Side-chain substitutions in a nanobody against a RelE/StbE protein

The target is the mRNA interferase RelE/StbE from Halolactibacillus.

Target sequence: MYDITFTRHSEKYFKKLKEKPLKKMYKLTLEKIQFNPYSGQQKRGDLSKVYSFDMRYQGVNYEIAYLIIEHPQSKIVVILAGTRENFYEQLKRLI

Starting nanobody, numbered sequentially rather than by an antibody scheme: QVQLVESGGGLVQAGGSLRLSCAVSGRTLSDFKMGWFRQAPGKEREFVAGIMTLLDLTYVADSAKGRFTISRDNAKNSVYLQMDSLKPEDTALYYCAAKDASNRYGNSVRGGYDYWGQGTQVTVSS

Predicted complex (target, then binder):
């Protein structure tokens, strides 16, 4: 099980969530990432260090983007979460 | 003034259960990541379990995985450690700890903690 951490941007996003079923979906997905972060999809090109998990909730696609750090201690850094509409634009700004 | 007070420790036979409580005063529990640590005589203090403010994500140390469960109750401003299938090696002074999540981002449940309780003794007999 990997230790999980959040950037300021991702922390703020999760703090503002109010809809309980959406929060539950995010929680379950983050638990999967903690168990095996390499089961996510590796991004391509300039973002190849980034992994993501896609989720679907009420007909809308959501995504969690994170980094896997193995040294000196294994951990996950969640960098962005949200709907796909703005996702890649936001991710490029954070990287 | 943030204060943490542990309770629920005691003497229990191996295979038994205990529920530790940590009452938080001075601030709202929802502002903190919370953790449980333990220290046996002659050993270093070790992380046992933690719970984040974000989505109530939890992490349990390998020595306690499958046996211990951390939870929080914001209405009672309290954090709990449910300890099942207790072993003699679980004998220790158990501490509750807190870190102000609103002042830090990128934190893990294993990270540093700013506030500490006085501890509650758990003794597991064979």
């Amino acid at each position: 099980m990997y230790d999980i951490t959040f950037t300021r941007h991702s922390e703020k996003y999760f703090k503002k969530l109010k809809e309980k079923p959406l929060k539950k979906m995010y929680k379950l997905t983050l638990e999967k990432i903690q168990f095996n972060p390499y089961s996510g999809q590796q991004k391509r090109g300039d973002l190849s260090k980034v992994y993501s998990f896609d989720m679907r909730y009420q007909g809308v696609n959501y995504e969690i983007a994170y980094l896997i750090i193995e040294h000196p201690q294994s951990k996950i850094v969640v960098i962005l979460a949200g709907t796909r509409e703005n996702f890649y634009e936001q991710l490029k700004r954070l990287i | 003034q943030v204060q943490l007070v542990e309770s629920g420790g005691g003497l229990v036979q191996a295979g038994g259960s205990l529920r530790l409580s940590c009452a938080v005063s001075g601030r709202t529990l929802s502002d903190f990541k919370m953790g449980w640590f333990r220290q046996a005589p002659g050993k270093e203090r070790e992380f046992v379990a933690g719970i984040m403010t974000l989505l109530d994500l939890t992490y349990v140390a390998d020595s306690a995985k499958g046996r211990f469960t951390i939870s929080r109750d914001n209405a009672k401003n309290s954090v709990y450690l449910q300890m099942d299938s207790l072993k003699p090696e679980d004998t220790a002074l158990y501490y509750c700890a807190a870190k102000d999540a609103s002042n830090r981002y990128g934190n893990s449940v294993r990270g540093g903690y700013d506030y500490w309780g006085q501890g509650t003794q758990v003794t597991v007999s064979s």

All structures and effects described here are computed predictions, plausible but not verified by measurement.

The first mutant carries L57I in CDR2, where the leucine rests against target F6 and L30. It would seem that L57I leaves predicted affinity about where it was. The isoleucine keeps L30 and trades F6 for target I4 and K27, while binder Y59 reaches target Q34. This largely hydrophobic patch apparently accepts either isomer. The starting design remains the parent, meaning the best design so far, on which the next mutant is built.

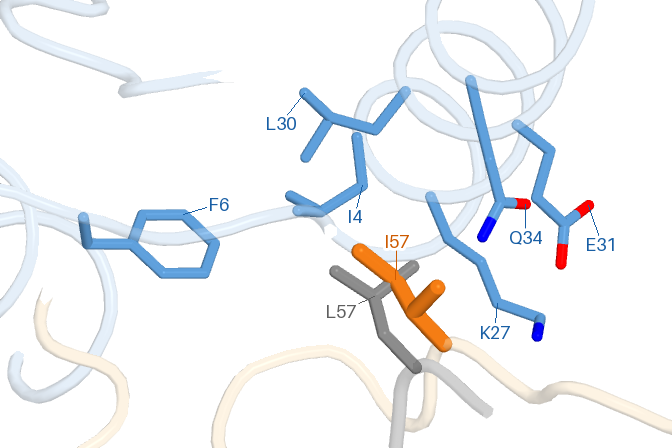
L57I beside target I4, F6, K27 and L30, with the old side chain in gray, the new one in orange and target residues in blue. Only one of the repeated predictions is pictured each time, with dashes for its possible hydrogen bonds; the discussion ignores those that don't recur across predictions.

L54E puts an acid in place of a CDR2 leucine that touches target F6, E11, F14 and K15. With L54E, predicted binding comes out weaker than for the parent. The mutant cannot be placed reliably on the target, so its contacts are unknown. A negative charge may be unwelcome beside E11 and the aromatic rings, even with K15 nearby.

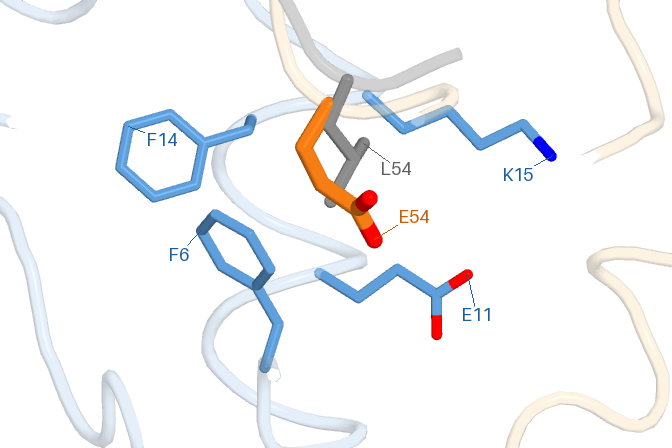
L54E with target F6, E11, F14 and K15.

K33Y replaces a CDR1 lysine that has no lasting contact with the target. Carrying K33Y, the binder is expected to attach more firmly, and this mutant becomes the parent. The tyrosine only grazes target F6, which explains little, although a neutral ring may suit that neighborhood better than a charged amine.

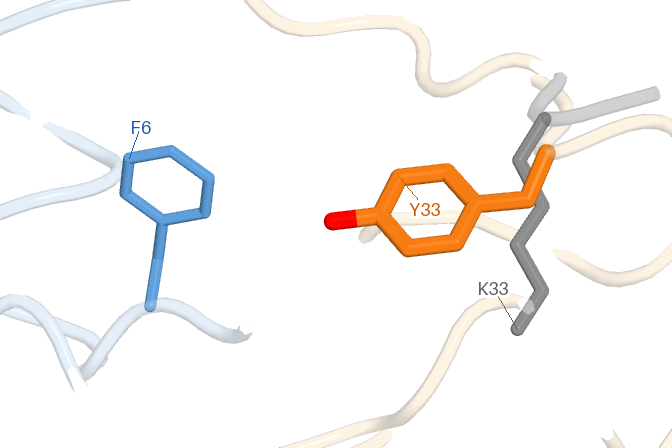
K33Y with target F6.

Y105S shrinks a CDR3 tyrosine that brushes target F6 and T7. Against the parent, Y105S likely wins on predicted binding, and it is carried forward. The serine makes no persistent contact, and a backbone hydrogen bond from binder D56 to target K27 disappears. The contacts do not account for the gain; perhaps the loop settles more easily without the ring.

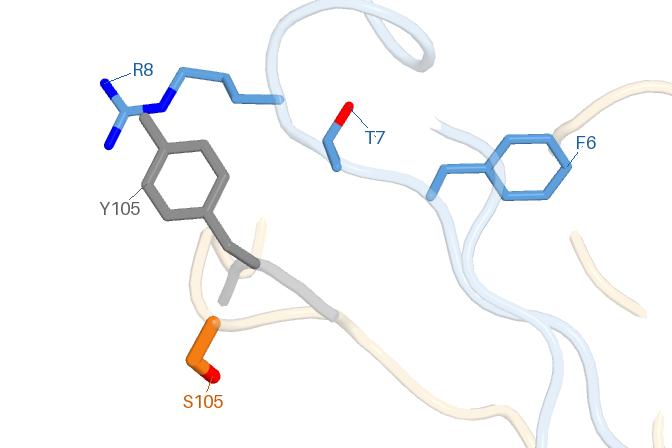
Y105S with target F6, T7 and R8.

N107L changes a CDR3 asparagine lying just within reach of target T5. Under N107L, the interface is predicted to become stronger, so the leucine is kept. It makes light contact with I4 and T5 on a target strand. Elsewhere, binder D56 regains its bond to target K27, L57 reaches target Q34, and Y59 hydrogen bonds to the backbone of target M1, while M52 leaves target F6. A nonpolar side chain plausibly suits I4, though the benefit may be spread over these adjustments.

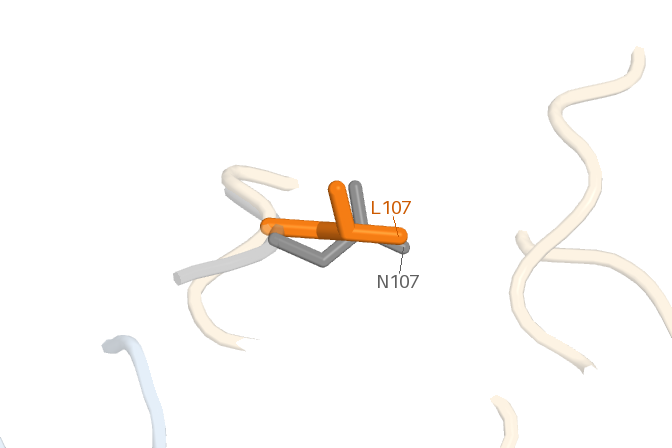
N107L, with no target residue near enough to draw.

D56W installs a large aromatic group at the CDR2 position whose backbone bonds to target K27. It would seem that D56W leaves computed affinity far lower. The backbone bond survives, and a contact between binder S105 and target R8 is lost, which hardly explains so large a drop. The aspartate's charge may be useful near the lysine.

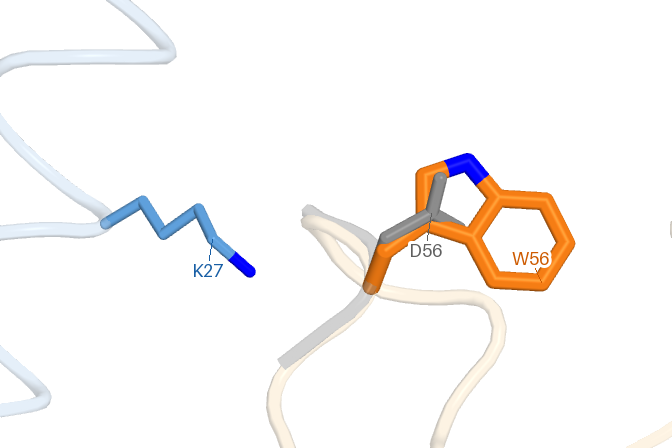
D56W with target K27.

L57I/D100G combines two substitutions. In the parent, L57 now touches target I4, F6, L30 and Q34, whereas D100 in CDR3 has no regular target partner. With this pair, modelled binding comes out much weaker than for the parent. I57 retains only I4 and L30, and binder T58 loses a backbone hydrogen bond to target Q34, although Y59 gains a bond to the backbone of target I4. This mutant alone cannot tell us which substitution is costly.

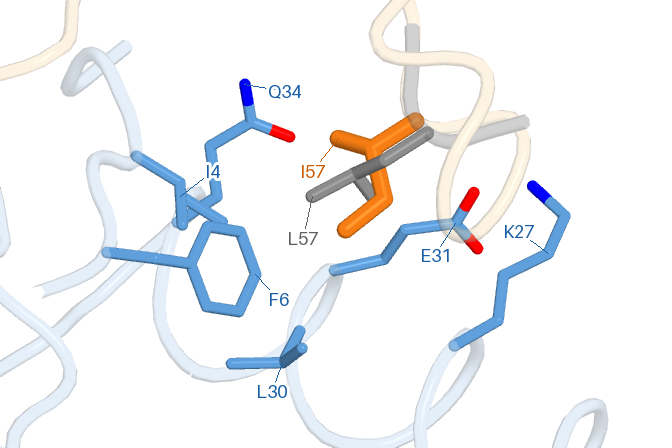
L57I from the L57I/D100G mutant, with target I4, F6, L30 and Q34.

D100G by itself removes the same noncontacting aspartate and leaves L57 intact. Carrying D100G, the binder is predicted to attach far less firmly, so this substitution could suffice to explain the previous result. The glycine also stays off the target, yet binder L55 loses target Y26, and L57 and T58 lose target Q34. The aspartate may support a CDR3 shape that flexible glycine cannot hold, with effects reaching CDR2.

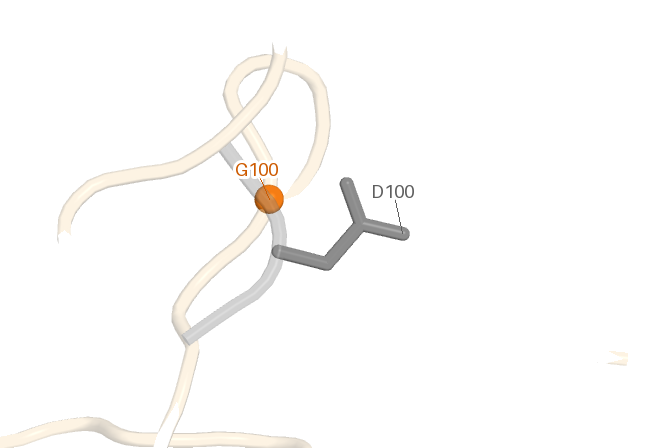
D100G, with no target residue within drawing distance.

M52A shortens a CDR2 methionine that lies against target I4. Against the parent, M52A likely loses heavily on predicted binding. The alanine has no consistent contact, suggesting that a long nonpolar side chain is needed to reach the target and fill this space.

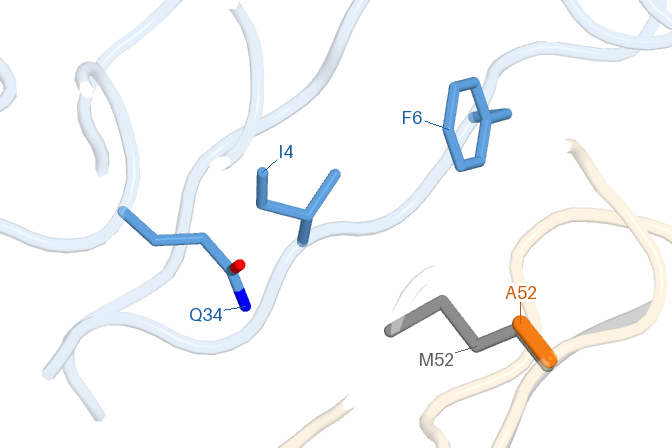
M52A with target I4, F6 and Q34.

L55Q/S102D alters a CDR2 leucine nestled among the target's helical residues F14, K23, Y26 and K27, together with a CDR3 serine that skims target K15. Under L55Q/S102D, the interface is expected to become much weaker. No dependable binding arrangement emerges. A polar amide probably sits poorly among aromatic rings and the hydrocarbon stems of lysines, but the new aspartate may share responsibility.

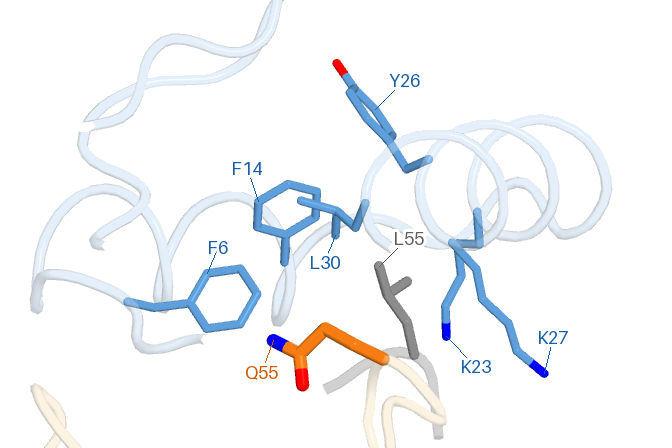
L55Q from the L55Q/S102D mutant, with target F14, K23, Y26 and K27.

L54S/L57I changes two CDR2 leucines, the first touching target F6, E11, F14 and K15, the second target I4, F6, L30 and Q34. It would seem that the pair leaves predicted affinity higher, and both substitutions enter the parent. The binder shifts on the target. S54 touches K15 and makes a backbone hydrogen bond to target K23, while I57 meets target I4, F6, K27 and L30. In CDR1, D31 now forms a salt bridge with target K15, and Y33 leans on and hydrogen bonds to target E11, although the bonds from binder D56 and Y59 are lost. Since L57I alone was neutral in the starting design, the smaller residue at 54 may be what lets CDR1 engage, but L54S is never tested alone.

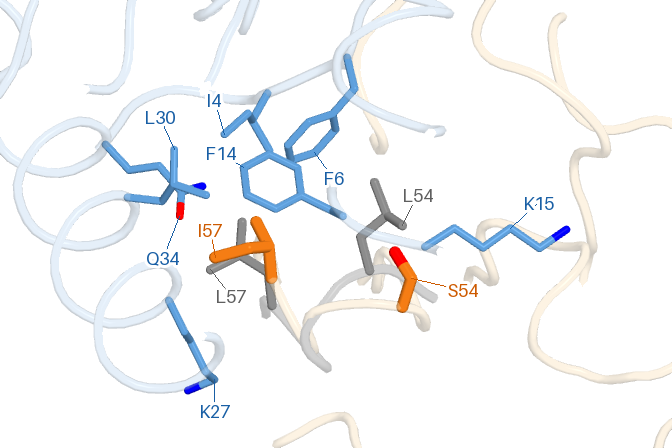
L54S/L57I with target I4, F6, F14, K15, K27 and L30.

G106A adds a methyl group to a CDR3 glycine that lightly touches target D3, I4, T5 and K75. With G106A, computed binding comes out far weaker than for the new parent. The binder moves, bringing A106 alongside target T5, F6 and T7 and pairing the backbone of L107 with that of F6. Binder Y33 loses target E11, and R104 loses its backbone bond to target K75. The parent's fit probably requires glycine's small size or its unusual backbone angles.

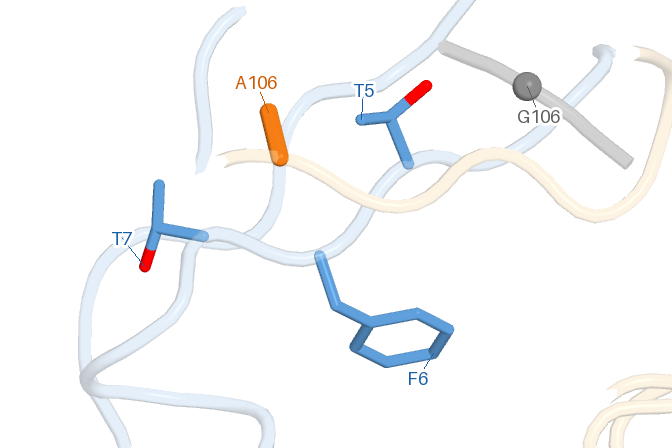
G106A with target T5, F6 and T7, the old binder superimposed on the new pose.

S105G removes the side chain of a serine whose backbone now hydrogen bonds to target T5. Carrying S105G, the binder is expected to attach much less firmly. Its position on the target is too uncertain to give contacts. Since serine also outperforms tyrosine, the site may favor a small residue that restrains the backbone more than glycine does.

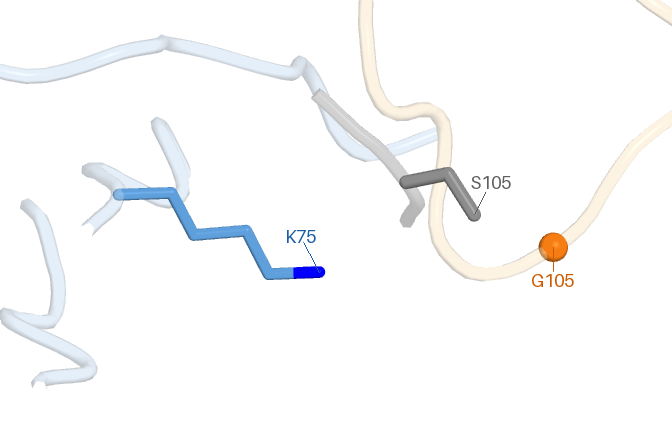
S105G with target K75, the mutant superimposed on the parent's pose.

S30D places an acid at a CDR1 serine on the fringe of target K15. Against the parent, S30D likely loses on modelled binding by a wide margin. The aspartate still only grazes K15, while the binder shifts and the backbones of R104, S105 and L107 lose their bonds to target K75, T5 and D3, respectively. Why CDR3 is disturbed is unclear, but placing opposite charges near each other evidently does not guarantee a salt bridge.

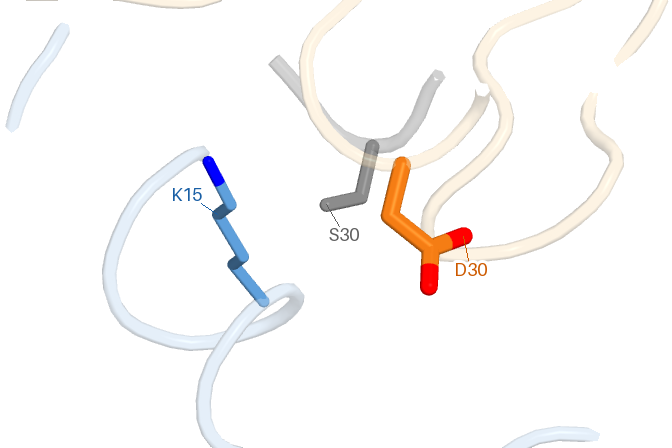
S30D with target K15.

S54L/G106A restores leucine where S54 contacts target K15 and K23, and again replaces the glycine beside target D3 to T5. Under S54L/G106A, the interface is predicted to become far weaker. No trustworthy placement is found. G106A is already damaging alone, and the leucine does not rescue it.

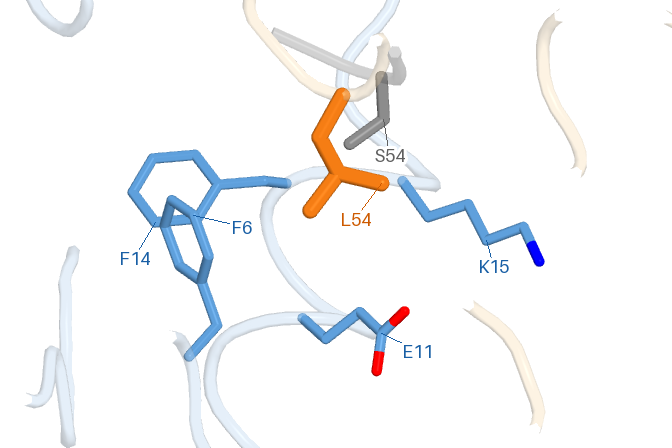
S54L from the S54L/G106A mutant, with target F6, E11, F14 and K15.

S54L/G111E pairs the same reversion with a change at a CDR3 glycine that has no stable target contact. It would seem that this pair leaves predicted affinity much lower. L54 returns to target F6, E11 and K15, the binder shifts, and Y33 loses its hold on E11. This fits the idea that leucine at 54 competes with Y33 for that part of the target, although G111E could also do harm by altering CDR3.

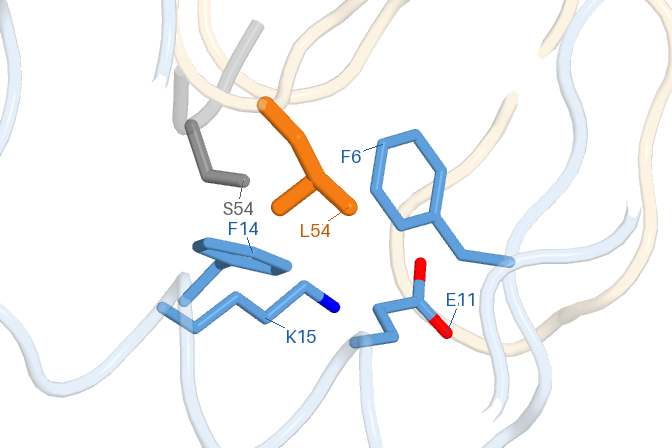
S54L from the S54L/G111E mutant, with target F6, E11, F14 and K15.

G106M puts a long side chain on the glycine bordering target D3, I4, T5 and K75. With G106M, predicted binding comes out far weaker than for the parent. The methionine settles against target T5, T7 and V77, and the displaced binder pairs the backbones of S105 and L107 with target R8 and F6. The bonds from Y33 to target E11 and from R104 to target K75 are lost, as with alanine. The added packing apparently cannot repay the loss of the parent's arrangement.

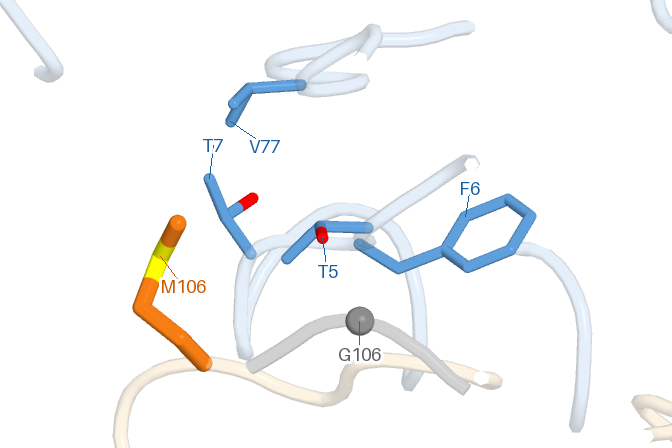
G106M with target T5, F6, T7 and V77, the old binder superimposed on the new pose.

L107N reverts a leucine whose side chain now lies on target I4 and whose backbone hydrogen bonds to target D3 and I4. Carrying L107N, the binder is predicted to attach far less firmly. The asparagine bonds instead to target E11 and the backbone of F6, and in the shifted complex binder R104, S105 and S108 lose their backbone bonds. Leucine's hydrophobic contact probably keeps CDR3 aligned along the target strand.

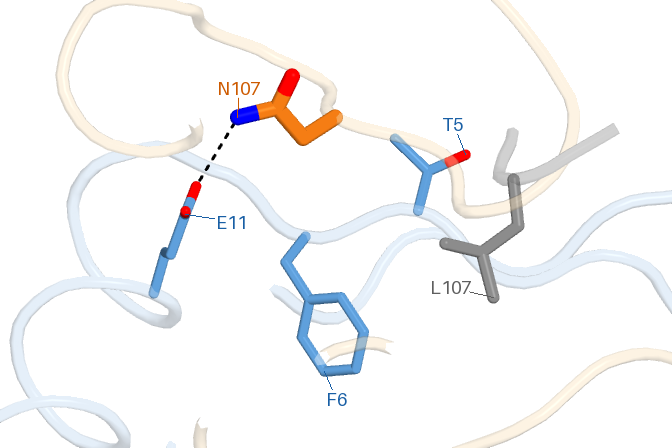
L107N with target T5, F6 and E11, the old binder superimposed on the new pose.

Y33K reverts the tyrosine that rests on and hydrogen bonds to target E11. Against the parent, Y33K likely loses a great deal of predicted binding strength. The mutant has no well-defined position on the target. Although lysine could in principle pair with glutamate, it seems unable to replace a rigid ring offering both a packing surface and a hydroxyl group.

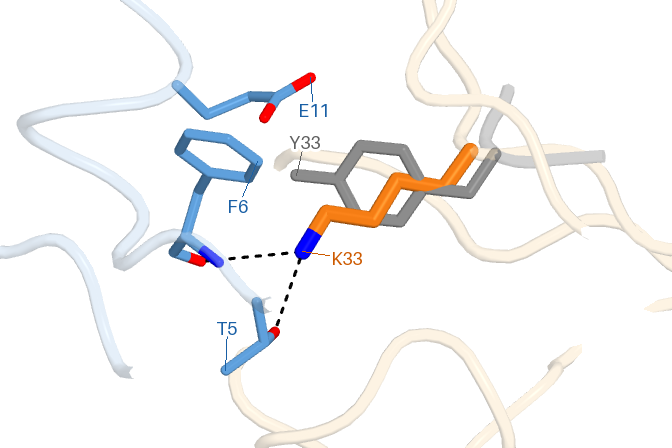
Y33K with target T5, F6 and E11.

The best design is therefore K33Y/L54S/L57I/Y105S/N107L. It is predicted to bind far better than the starting nanobody, and its interface is modelled with confidence.

Final sequence: QVQLVESGGGLVQAGGSLRLSCAVSGRTLSDFYMGWFRQAPGKEREFVAGIMTSLDITYVADSAKGRFTISRDNAKNSVYLQMDSLKPEDTALYYCAAKDASNRSGLSVRGGYDYWGQGTQVTVSS

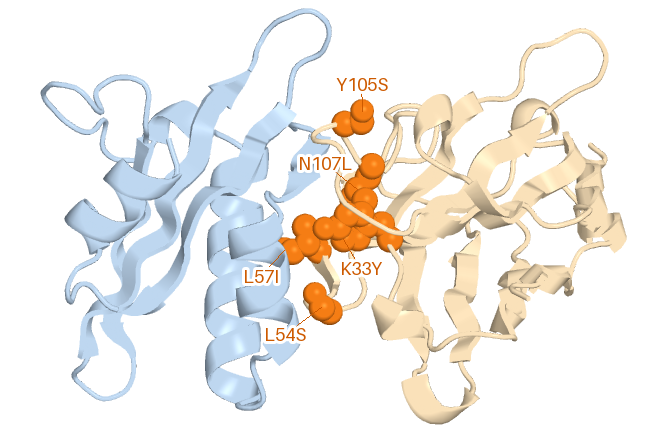
The final complex, with the target in pale blue, the binder in pale orange and side chains that differ from the start as orange spheres.

The predictions favor a binder whose CDR2 covers the target's hydrophobic surface with sizable nonpolar side chains: M52 against F6 and F14, L55 against F14, K23 and Y26, and isoleucine or perhaps leucine at 57 against I4, F6 and L30. Beside this patch they favor polar pairing from CDR1, with Y33 on target E11 and D31 on target K15, an arrangement seen with the small serine at 54. In CDR3 they favor serine at 105, glycine at 106 and leucine at 107, in a stretch that hydrogen bonds along the target strand from D3 to T5.

They also favor keeping the binder's aspartates at 56 and 100, even though the latter makes no lasting contact. The changes to avoid are acids at 30 and 54, lysine at 33, truncation at 52, tryptophan at 56, glycine at 100 or 105, a side chain at 106, asparagine at 107 and, less certainly, a polar residue at 55.